Student: The target is the multiubiquitin domain-containing protein from the Burkholderia cepacia complex.
Target sequence: MNQTGTEAAETLRPEQHKVYVNTEEKIVEGKFLAFQEVVKLAFPDGPFGDRIVYSVLYHYEHETQEYTLDKGQKVEVRNGMVFDVDNADRS
Starting binder, a 74-residue minibinder: NSELEKEYRKKKRKVLNLIQIIKQLIEELIEKGDKEAIEDIKKFIEELIEAIKELIEVIKEYIEELIEEILENQ

A model of the two together, with the target as the first chain:
């Protein structure tokens, strides 16, 4: 079985949303995404630590306005949201 | 045109990302007295200046194309 054939089905549940994180399609559950959740979606293996800072930007589907998702905050999830996550090493 | 618009959005996102990083470091300096953040802030300010220069170059290209389009329609 290949994973692509099964993924073509339209199986989104009411609490499931399709978003894009650094161009990768993700299916998320729930009404909100917290800053750390978005970071983990983009960089599941890190790097993490006191010397690593992350930035999270997002925009809504078909819109040009960019928004920031600040550390310690969360955003209401909507289908088609596009997240841009970057990191920097302070050292 | 749409290629310049994509480049504008890309350069704008870079600027916004750097501002968010600098903001976090400033908060750490104020909240925790982390004086090492000062050198980090200086580093990221230099990167922000370069990102702004790149954004300005894209804006200049867009304006030049707009002016050319206006002149061609006269």
């Amino acid at each position: 079985m290949n994973q692509t054939g099964t993924e073509a089905a339209e199986t989104l549940r009411p609490e499931q949303h399709k978003v894009y994180v650094n161009t990768e399609e993700k299916i998320v559950e729930g009404k909100f995404l917290a800053f750390q959740e978005v970071v983990k979606l983009a960089f599941p293996d890190g790097p993490f630590g006191d010397r690593i800072v992350y930035s999270v930007l997002y925009h809504y589907e078909h819109e040009t306005q960019e928004y920031t998702l600040d550390k310690g905050q969360k955003v209401e999830v909507r289908n088609g949201m596009v997240f841009d996550v970057d990191n920097a090493d302070r050292s | 045109n749409s290629e310049l618009e994509k480049e504008y959005r890309k350069k704008k996102r870079k600027v916004l990302n750097l501002i968010q990083i600098i903001k976090q470091l400033i908060e750490e300096l104020i909240e925790k007295g982390d004086k090492e953040a000062i050198e980090d802030i200086k580093k990221f300010i230099e990167e922000l200046i370069e990102a702004i220069k790149e954004l300005i170059e894209v804006i200049k290209e867009y304006i030049e194309e707009l002016i050319e389009e206006i002149l061609e329609n006269q």
Structures and binding verdicts here are all computed; none comes from an experiment. The first design makes two swaps in the binder's helix 1, Lys23→His and Glu28→Lys. How does it fare?

Tutor: Predicted affinity is about level with the starting design, which remains the current lead. Binder Lys23 forms a salt bridge with the target's Asp70, and His23 makes no lasting contact. Glu28 lies only at the fringe of the target's Arg90; Lys28 puts a second positive charge near it, which probably doesn't help. Binder Ile21 gains packing on the target's Ala88, perhaps an offset.

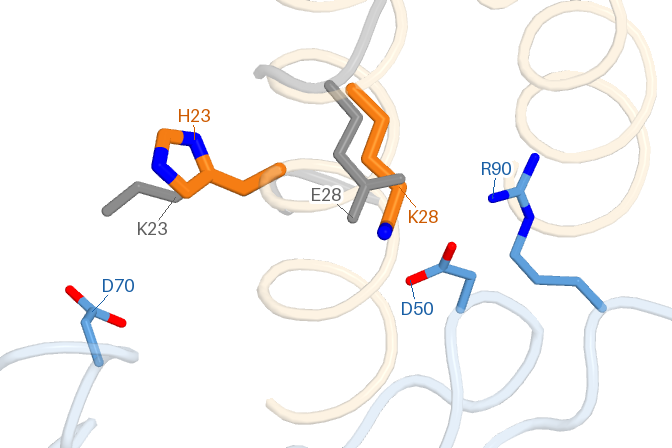
Binder swaps Lys23→His and Glu28→Lys near target Asp50, Asp70 and Arg90, with the old side chains gray, the new ones orange and the target's residues blue. Dashes in these pictures mark polar contacts in a single prediction; a bond that most other predictions lack is treated as absent in the text.

Student: Next, from the same lead: Glu28→Ile in helix 1 and Asp34→Ser in the loop between the helices. Better or worse?

Tutor: Neither; predicted binding barely moves, and the lead stays. Ile28 now packs on the target's Arg90, while Ser34 gives up Asp34's salt bridge to that same arginine and only grazes it. Elsewhere, binder Lys32 gains a salt bridge with target Asp50, but binder Glu36 loses its own with Arg51. The likely reading is that gains and losses cancel.

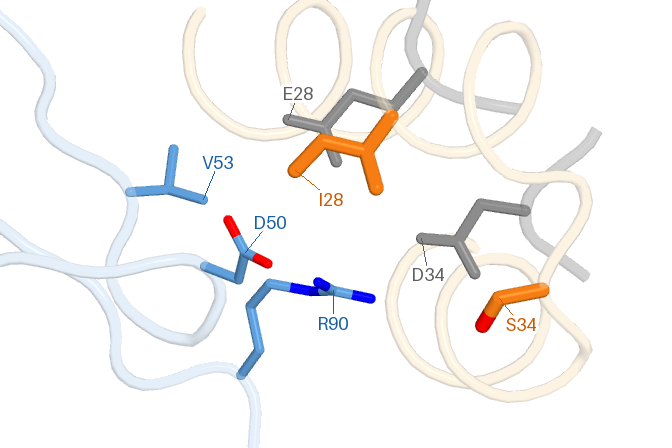
Binder swaps Glu28→Ile and Asp34→Ser, shown with target Asp50, Val53 and Arg90.

Student: Now two aromatics: Leu25→Trp in helix 1 and Glu36→Tyr in helix 2. What does the larger bulk do?

Tutor: This pair is computed to be unfavorable, so the lead is unchanged. Leu25 packs on the target's Arg90, and Glu36 pairs with the target's Arg51. The model can't place either new side chain reliably, so there are no new contacts to read. Tryptophan's size may be hard to fit at 25, but the two swaps are not separated.

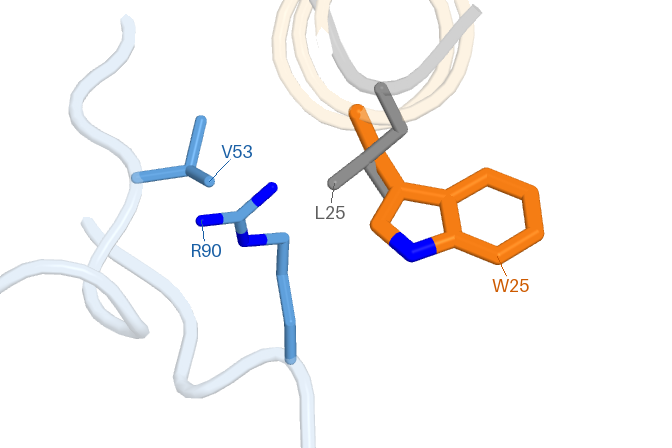
Binder swap Leu25→Trp, with target Val53 and Arg90.

Student: Then Arg9→Met, near the start of helix 1, with Ala37→Glu in helix 2?

Tutor: Predicted affinity holds steady, and the lead remains the starting design. Arg9 hydrogen-bonds to the target's His59 and to the backbone of Glu63, and pairs with Glu66; Met9, uncharged, keeps only faint contact with Thr64 and Glu66. Glu37 gains a salt bridge with the target's Arg90, though binder Asp34 loses its bridge to that residue. The new charge pair may help hide the cost of losing Arg9.

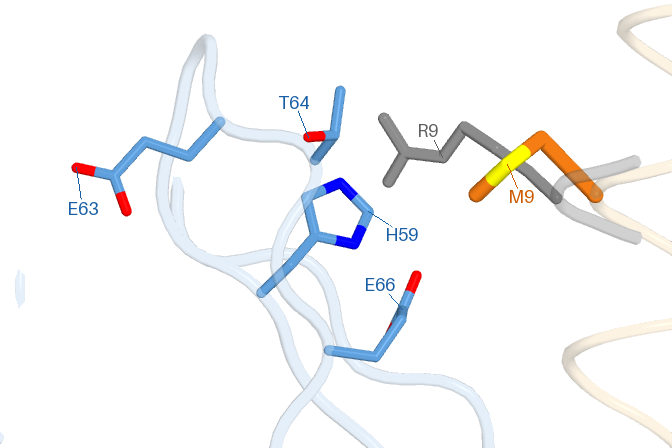
Binder swap Arg9→Met, with target His59, Glu63, Thr64 and Glu66.

Student: What about Lys23→Phe in helix 1 with Glu36→Met in helix 2? Both remove a charge.

Tutor: No real change is predicted, and the lead stands. Lys23 loses its salt bridge with the target's Asp70, Glu36 loses its bridge with Arg51, and neither replacement finds a lasting contact. One inference is that these two charge pairs contribute little to the predicted binding.

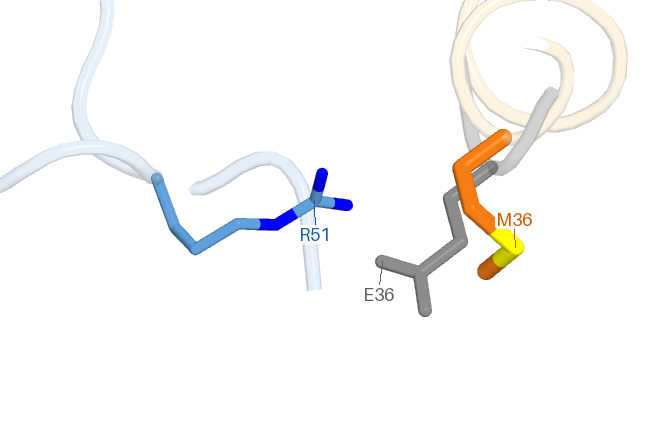
Binder swap Glu36→Met, with target Arg51.

Student: Two methionines in helix 1 follow: Leu16→Met and Gln24→Met.

Tutor: Predicted affinity is again much the same, with no new lead. Met16 packs on the target's Leu57 and Glu66 just as Leu16 does, as one might expect from two greasy side chains of similar size. Met24 trades a hydrogen bond to the backbone of the target's Tyr54 for packing on Val53.

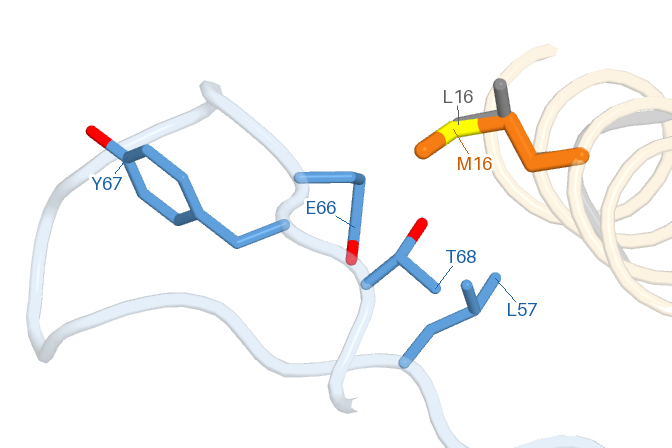
Binder swap Leu16→Met, with target Leu57, Glu66, Tyr67 and Thr68.

Student: Still in helix 1, Arg13→Glu comes with Leu16→Thr. Does the surface tolerate both?

Tutor: It seems not: the design is predicted to diminish binding, and the lead is kept. Arg13 pairs with the target's Asp84 and packs on Leu57, Glu66 and Asp84. Neither Glu13 nor Thr16 gets a trustworthy placement. A negative charge facing acidic Glu66 and Asp84 would probably be repelled, though Thr16 may share the blame.

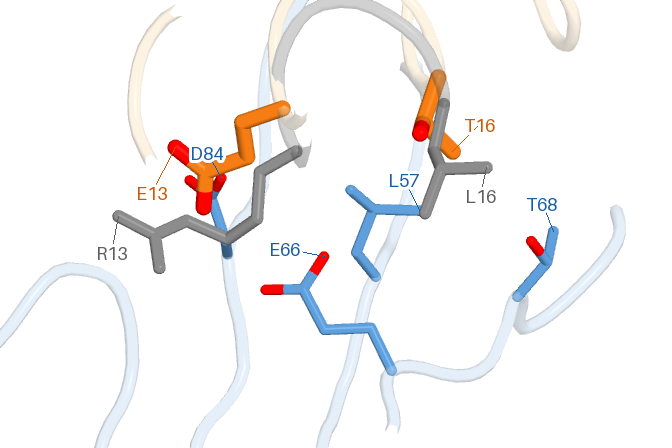
Binder swaps Arg13→Glu and Leu16→Thr, with target Leu57, Glu66, Thr68 and Asp84.

Student: Suppose position 13 becomes histidine instead, Arg13→His, alongside Lys43→Arg in helix 2.

Tutor: That comes out even with the lead, which stays put. His13 hydrogen-bonds to the target's Glu66 and Asp84 and packs on both, losing Leu57. Arg43 keeps Lys43's hydrogen bond to the backbone of Asp89, adds one to the backbone of Arg90, and packs on Arg90. Both new side chains are polar enough to keep hydrogen bonding, which may be why little is lost.

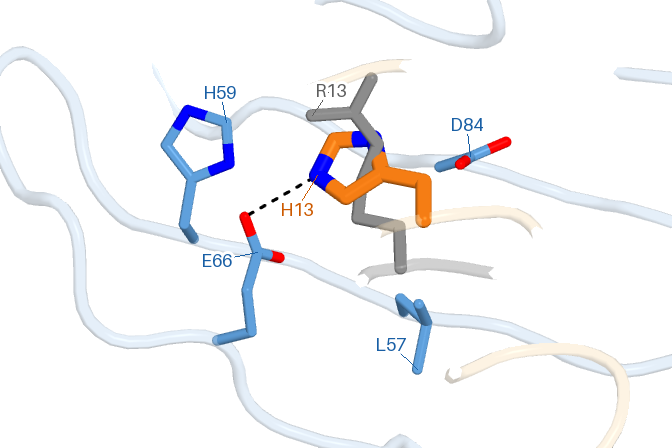
Binder swap Arg13→His, with target Leu57, His59, Glu66 and Asp84.

Student: Three at once: Gln20→Arg in helix 1, plus Asp40→Glu and Lys43→Glu in helix 2?

Tutor: The trio is computed to be unfavorable, leaving the lead alone. Gln20 packs on the target's Ser55 and hydrogen-bonds to the backbone of Val56 and Leu69; Asp40 pairs with Arg51 and Arg90; Lys43 hydrogen-bonds to the backbone of Asp89. None of the replacements is placed with confidence, so the contacts can't say which swap does the harm.

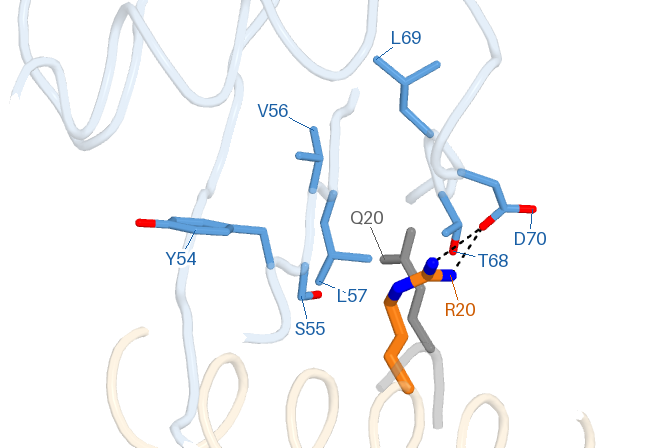
Binder swap Gln20→Arg, with target Tyr54, Ser55, Val56, Leu57, Thr68, Leu69 and Asp70.

Student: Another trio, all in helix 1: Lys12→Ile, Asn17→His and Glu28→Ile.

Tutor: This one is predicted to boost binding by a large margin, and it becomes the current lead with all three swaps. Asn17 hydrogen-bonds to the target's Ser55 and packs on Ser55 and Leu57. His17 keeps those contacts, adds a hydrogen bond to Asp84, and packs on Val85 and Asp86. Ile12 and Ile28 only skim the surface, so the larger histidine is the likelier source of the gain, though the trio doesn't prove it.

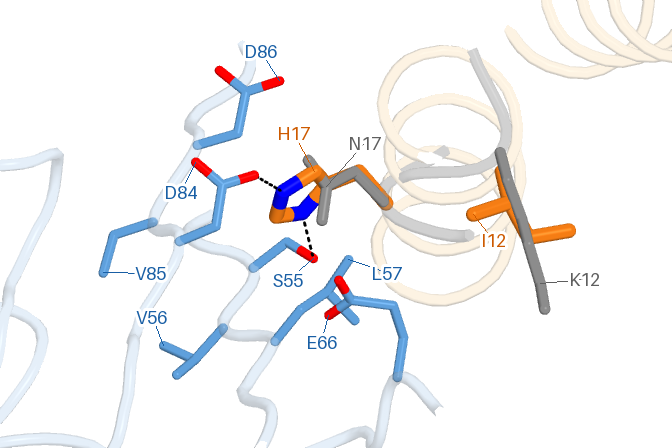
Binder swaps Asn17→His and Lys12→Ile, with target Ser55, Val56, Leu57, Glu66, Asp84, Val85 and Asp86.

Student: From that new lead, Ile12→Lys restores the original residue, and Ile21→Phe comes with it, both in helix 1.

Tutor: Predicted affinity is higher, and both swaps carry forward in a new lead. Ile21 packs on the target's Val53 and Ala88; Phe21 keeps those and also packs on Tyr54, Ser55, Asp86 and Asn87. Lys12 makes no lasting contact. The broad aromatic ring probably covers more of the surface, although the two swaps arrive together.

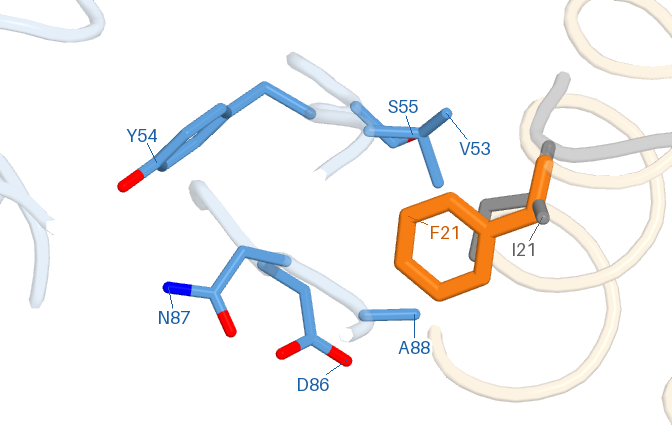
Binder swap Ile21→Phe, with target Val53, Tyr54, Ser55, Asp86, Asn87 and Ala88.

Student: What if Phe21→Ile undoes that, with Leu25→Val also in helix 1 and Ala37→Leu in helix 2?

Tutor: Predicted affinity is lower, so Phe21 stays in the lead. Ile21 packs on only Val53, Ser55 and Ala88 of the target. Val25 still packs on Arg90, and Leu37 now does too, but binder Asp34 loses its salt bridge there. The smaller side chain at 21 fits the drop, without being isolated as its cause.

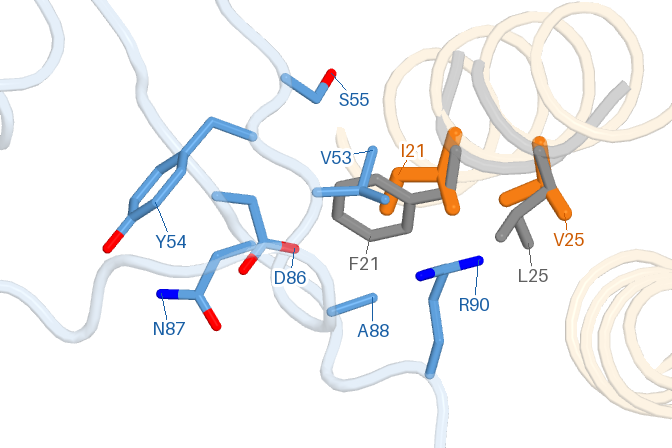
Binder swaps Phe21→Ile and Leu25→Val, with target Val53, Tyr54, Ser55, Asp86, Asn87, Ala88 and Arg90.

Student: And His17→Asn, back to the starting residue, with Arg9→Leu? Both sit in helix 1.

Tutor: The pair is predicted to diminish binding severely, and the lead doesn't change. Asn17 holds on to the target's Ser55 but drops Leu57, Asp84, Val85 and Asp86. Leu9 has no lasting contact, where Arg9 hydrogen-bonds to His59 and pairs with Glu66. Losing a charge at 9 and reach at 17 could each matter; their shares are unknown.

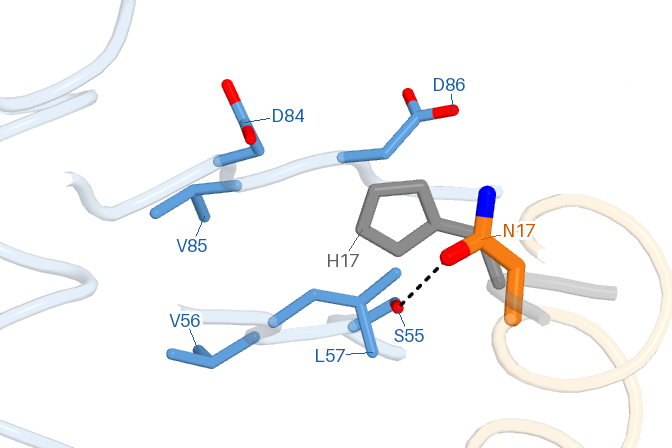
Binder swap His17→Asn, with target Ser55, Val56, Leu57, Asp84, Val85 and Asp86.

Student: Next, Ile28→Glu returns helix 1 to its original residue there, joined by Ala37→Leu in helix 2.

Tutor: Predicted binding stays flat, and so does the lead. Glu28 forms a salt bridge with the target's Arg90, as opposite charges can, while Leu37 touches that residue only lightly. In exchange, binder Asp34 loses its bridge to Arg90 and binder Lys23 loses its bridge to Asp70.

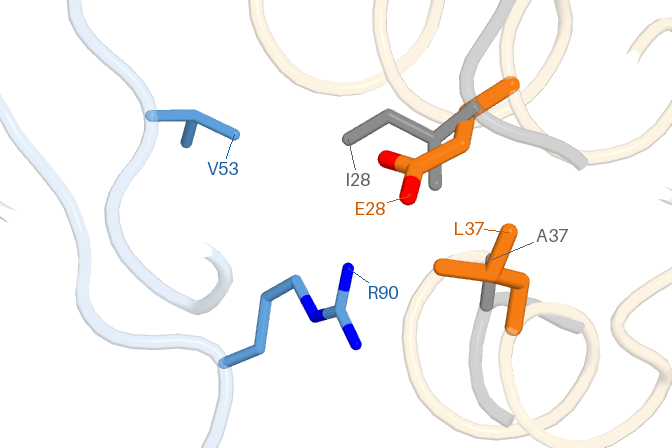
Binder swaps Ile28→Glu and Ala37→Leu, with target Val53 and Arg90.

Student: Keep Ile28→Glu, but pair it with Asp40→Ser in helix 2?

Tutor: This version is computed to be favorable, and both swaps enter the current lead. Asp40 has a salt bridge with the target's Arg90; Ser40 instead hydrogen-bonds to that residue's backbone and still packs on it. Binder Phe44 also begins packing on Arg90. Glu28 merely brushes Arg90 here, so Ser40 may be the helpful part, but the contacts don't settle why.

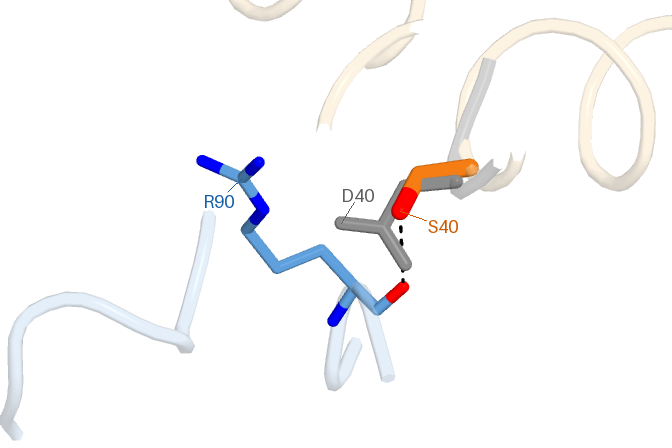
Binder swap Asp40→Ser, with target Arg90.

Student: Three in helix 1 now: Lys14→Arg, His17→Glu and Phe21→Met.

Tutor: Predicted affinity is far lower, and the lead holds. Lys14 loses its salt bridge with the target's Asp86, and Arg14 doesn't replace it. Glu17 loses both of His17's hydrogen bonds and sits near Asp86, where like charges likely repel. Met21 still packs on Val53, Ser55, Asn87 and Ala88 but misses Tyr54 and Asp86. The damage can't be divided among the three.

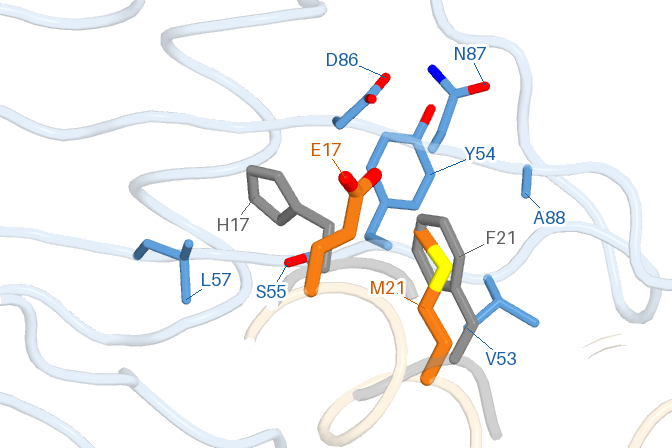
Binder swaps Phe21→Met and His17→Glu, with target Val53, Tyr54, Ser55, Leu57, Asp86, Asn87 and Ala88.

Student: And Lys14→Pro in helix 1, with Ser40→Ala and Lys43→Tyr in helix 2?

Tutor: That trio is computed to be unfavorable, so the lead stays. Pro14 loses the salt bridge with the target's Asp86, Ala40 packs on Arg90 but loses the hydrogen bond to its backbone, and Tyr43 loses Lys43's hydrogen bond to the backbone of Ser91. Proline also tends to disrupt helices, a probable part of the trouble.

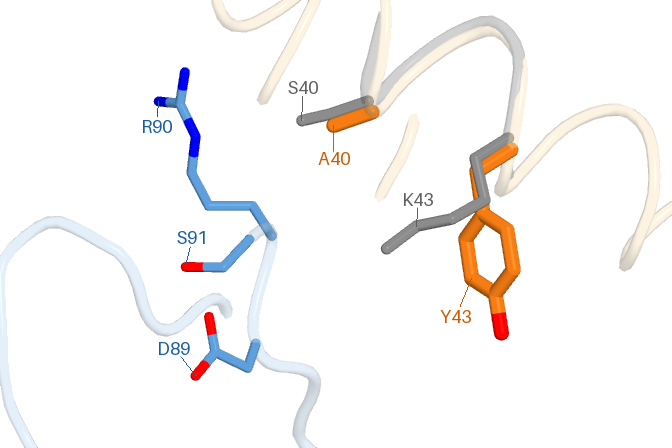
Binder swaps Ser40→Ala and Lys43→Tyr, with target Asp89, Arg90 and Ser91.

Student: So which design finishes on top, and how does it differ from the start?

Tutor: The one that brings in Asp40→Ser, predicted to bind far better than the start. Its net changes are Asn17→His, Ile21→Phe and Asp40→Ser; positions 12 and 28 are back to Lys and Glu.
Final design: NSELEKEYRKKKRKVLHLIQFIKQLIEELIEKGDKEAIESIKKFIEELIEAIKELIEVIKEYIEELIEEILENQ

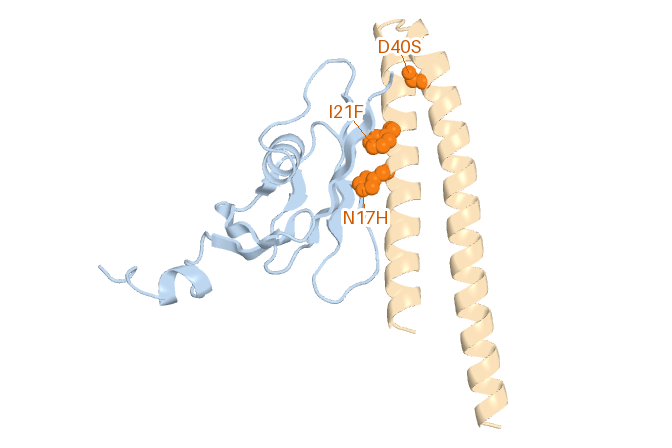
The whole final complex, with the target pale blue, the binder pale orange and the side chains that differ from the start as orange spheres.

Student: What, then, does this target want from a binder?

Tutor: The predictions favor a helix 1 that carries most of the interface. At 17 they favor histidine, which reaches Ser55, Leu57 and the Asp84 to Asp86 strand; designs replacing it with Asn or Glu fall far behind, always alongside other swaps. At 21 they favor a broad aromatic, Phe, over Ile or Met, against Val53 to Ser55 and Asp86 to Ala88.

Around these, the target's acidic residues suit positive or hydrogen-bonding side chains. Lys14 faces Asp86, and designs with Arg or Pro there do worse. At 13, Arg or His is tolerated beside Glu66 and Asp84, while Glu appears in a losing pair. Arg9 is less certain: Met passes in one design, Leu sits in a much poorer one. Position 16 seems to want a greasy side chain, Leu or Met rather than Thr.

In helix 2, a small polar Ser at 40 looks good beside Arg90, and Lys or Arg at 43 looks safer than Glu or Tyr. Positions 23 and 28 appear forgiving. The things to avoid are negative charge facing the acidic patch, proline within helix 1, and probably Trp at 25. Most of these swaps were tried in company, so each preference is a lead to test, not a settled rule.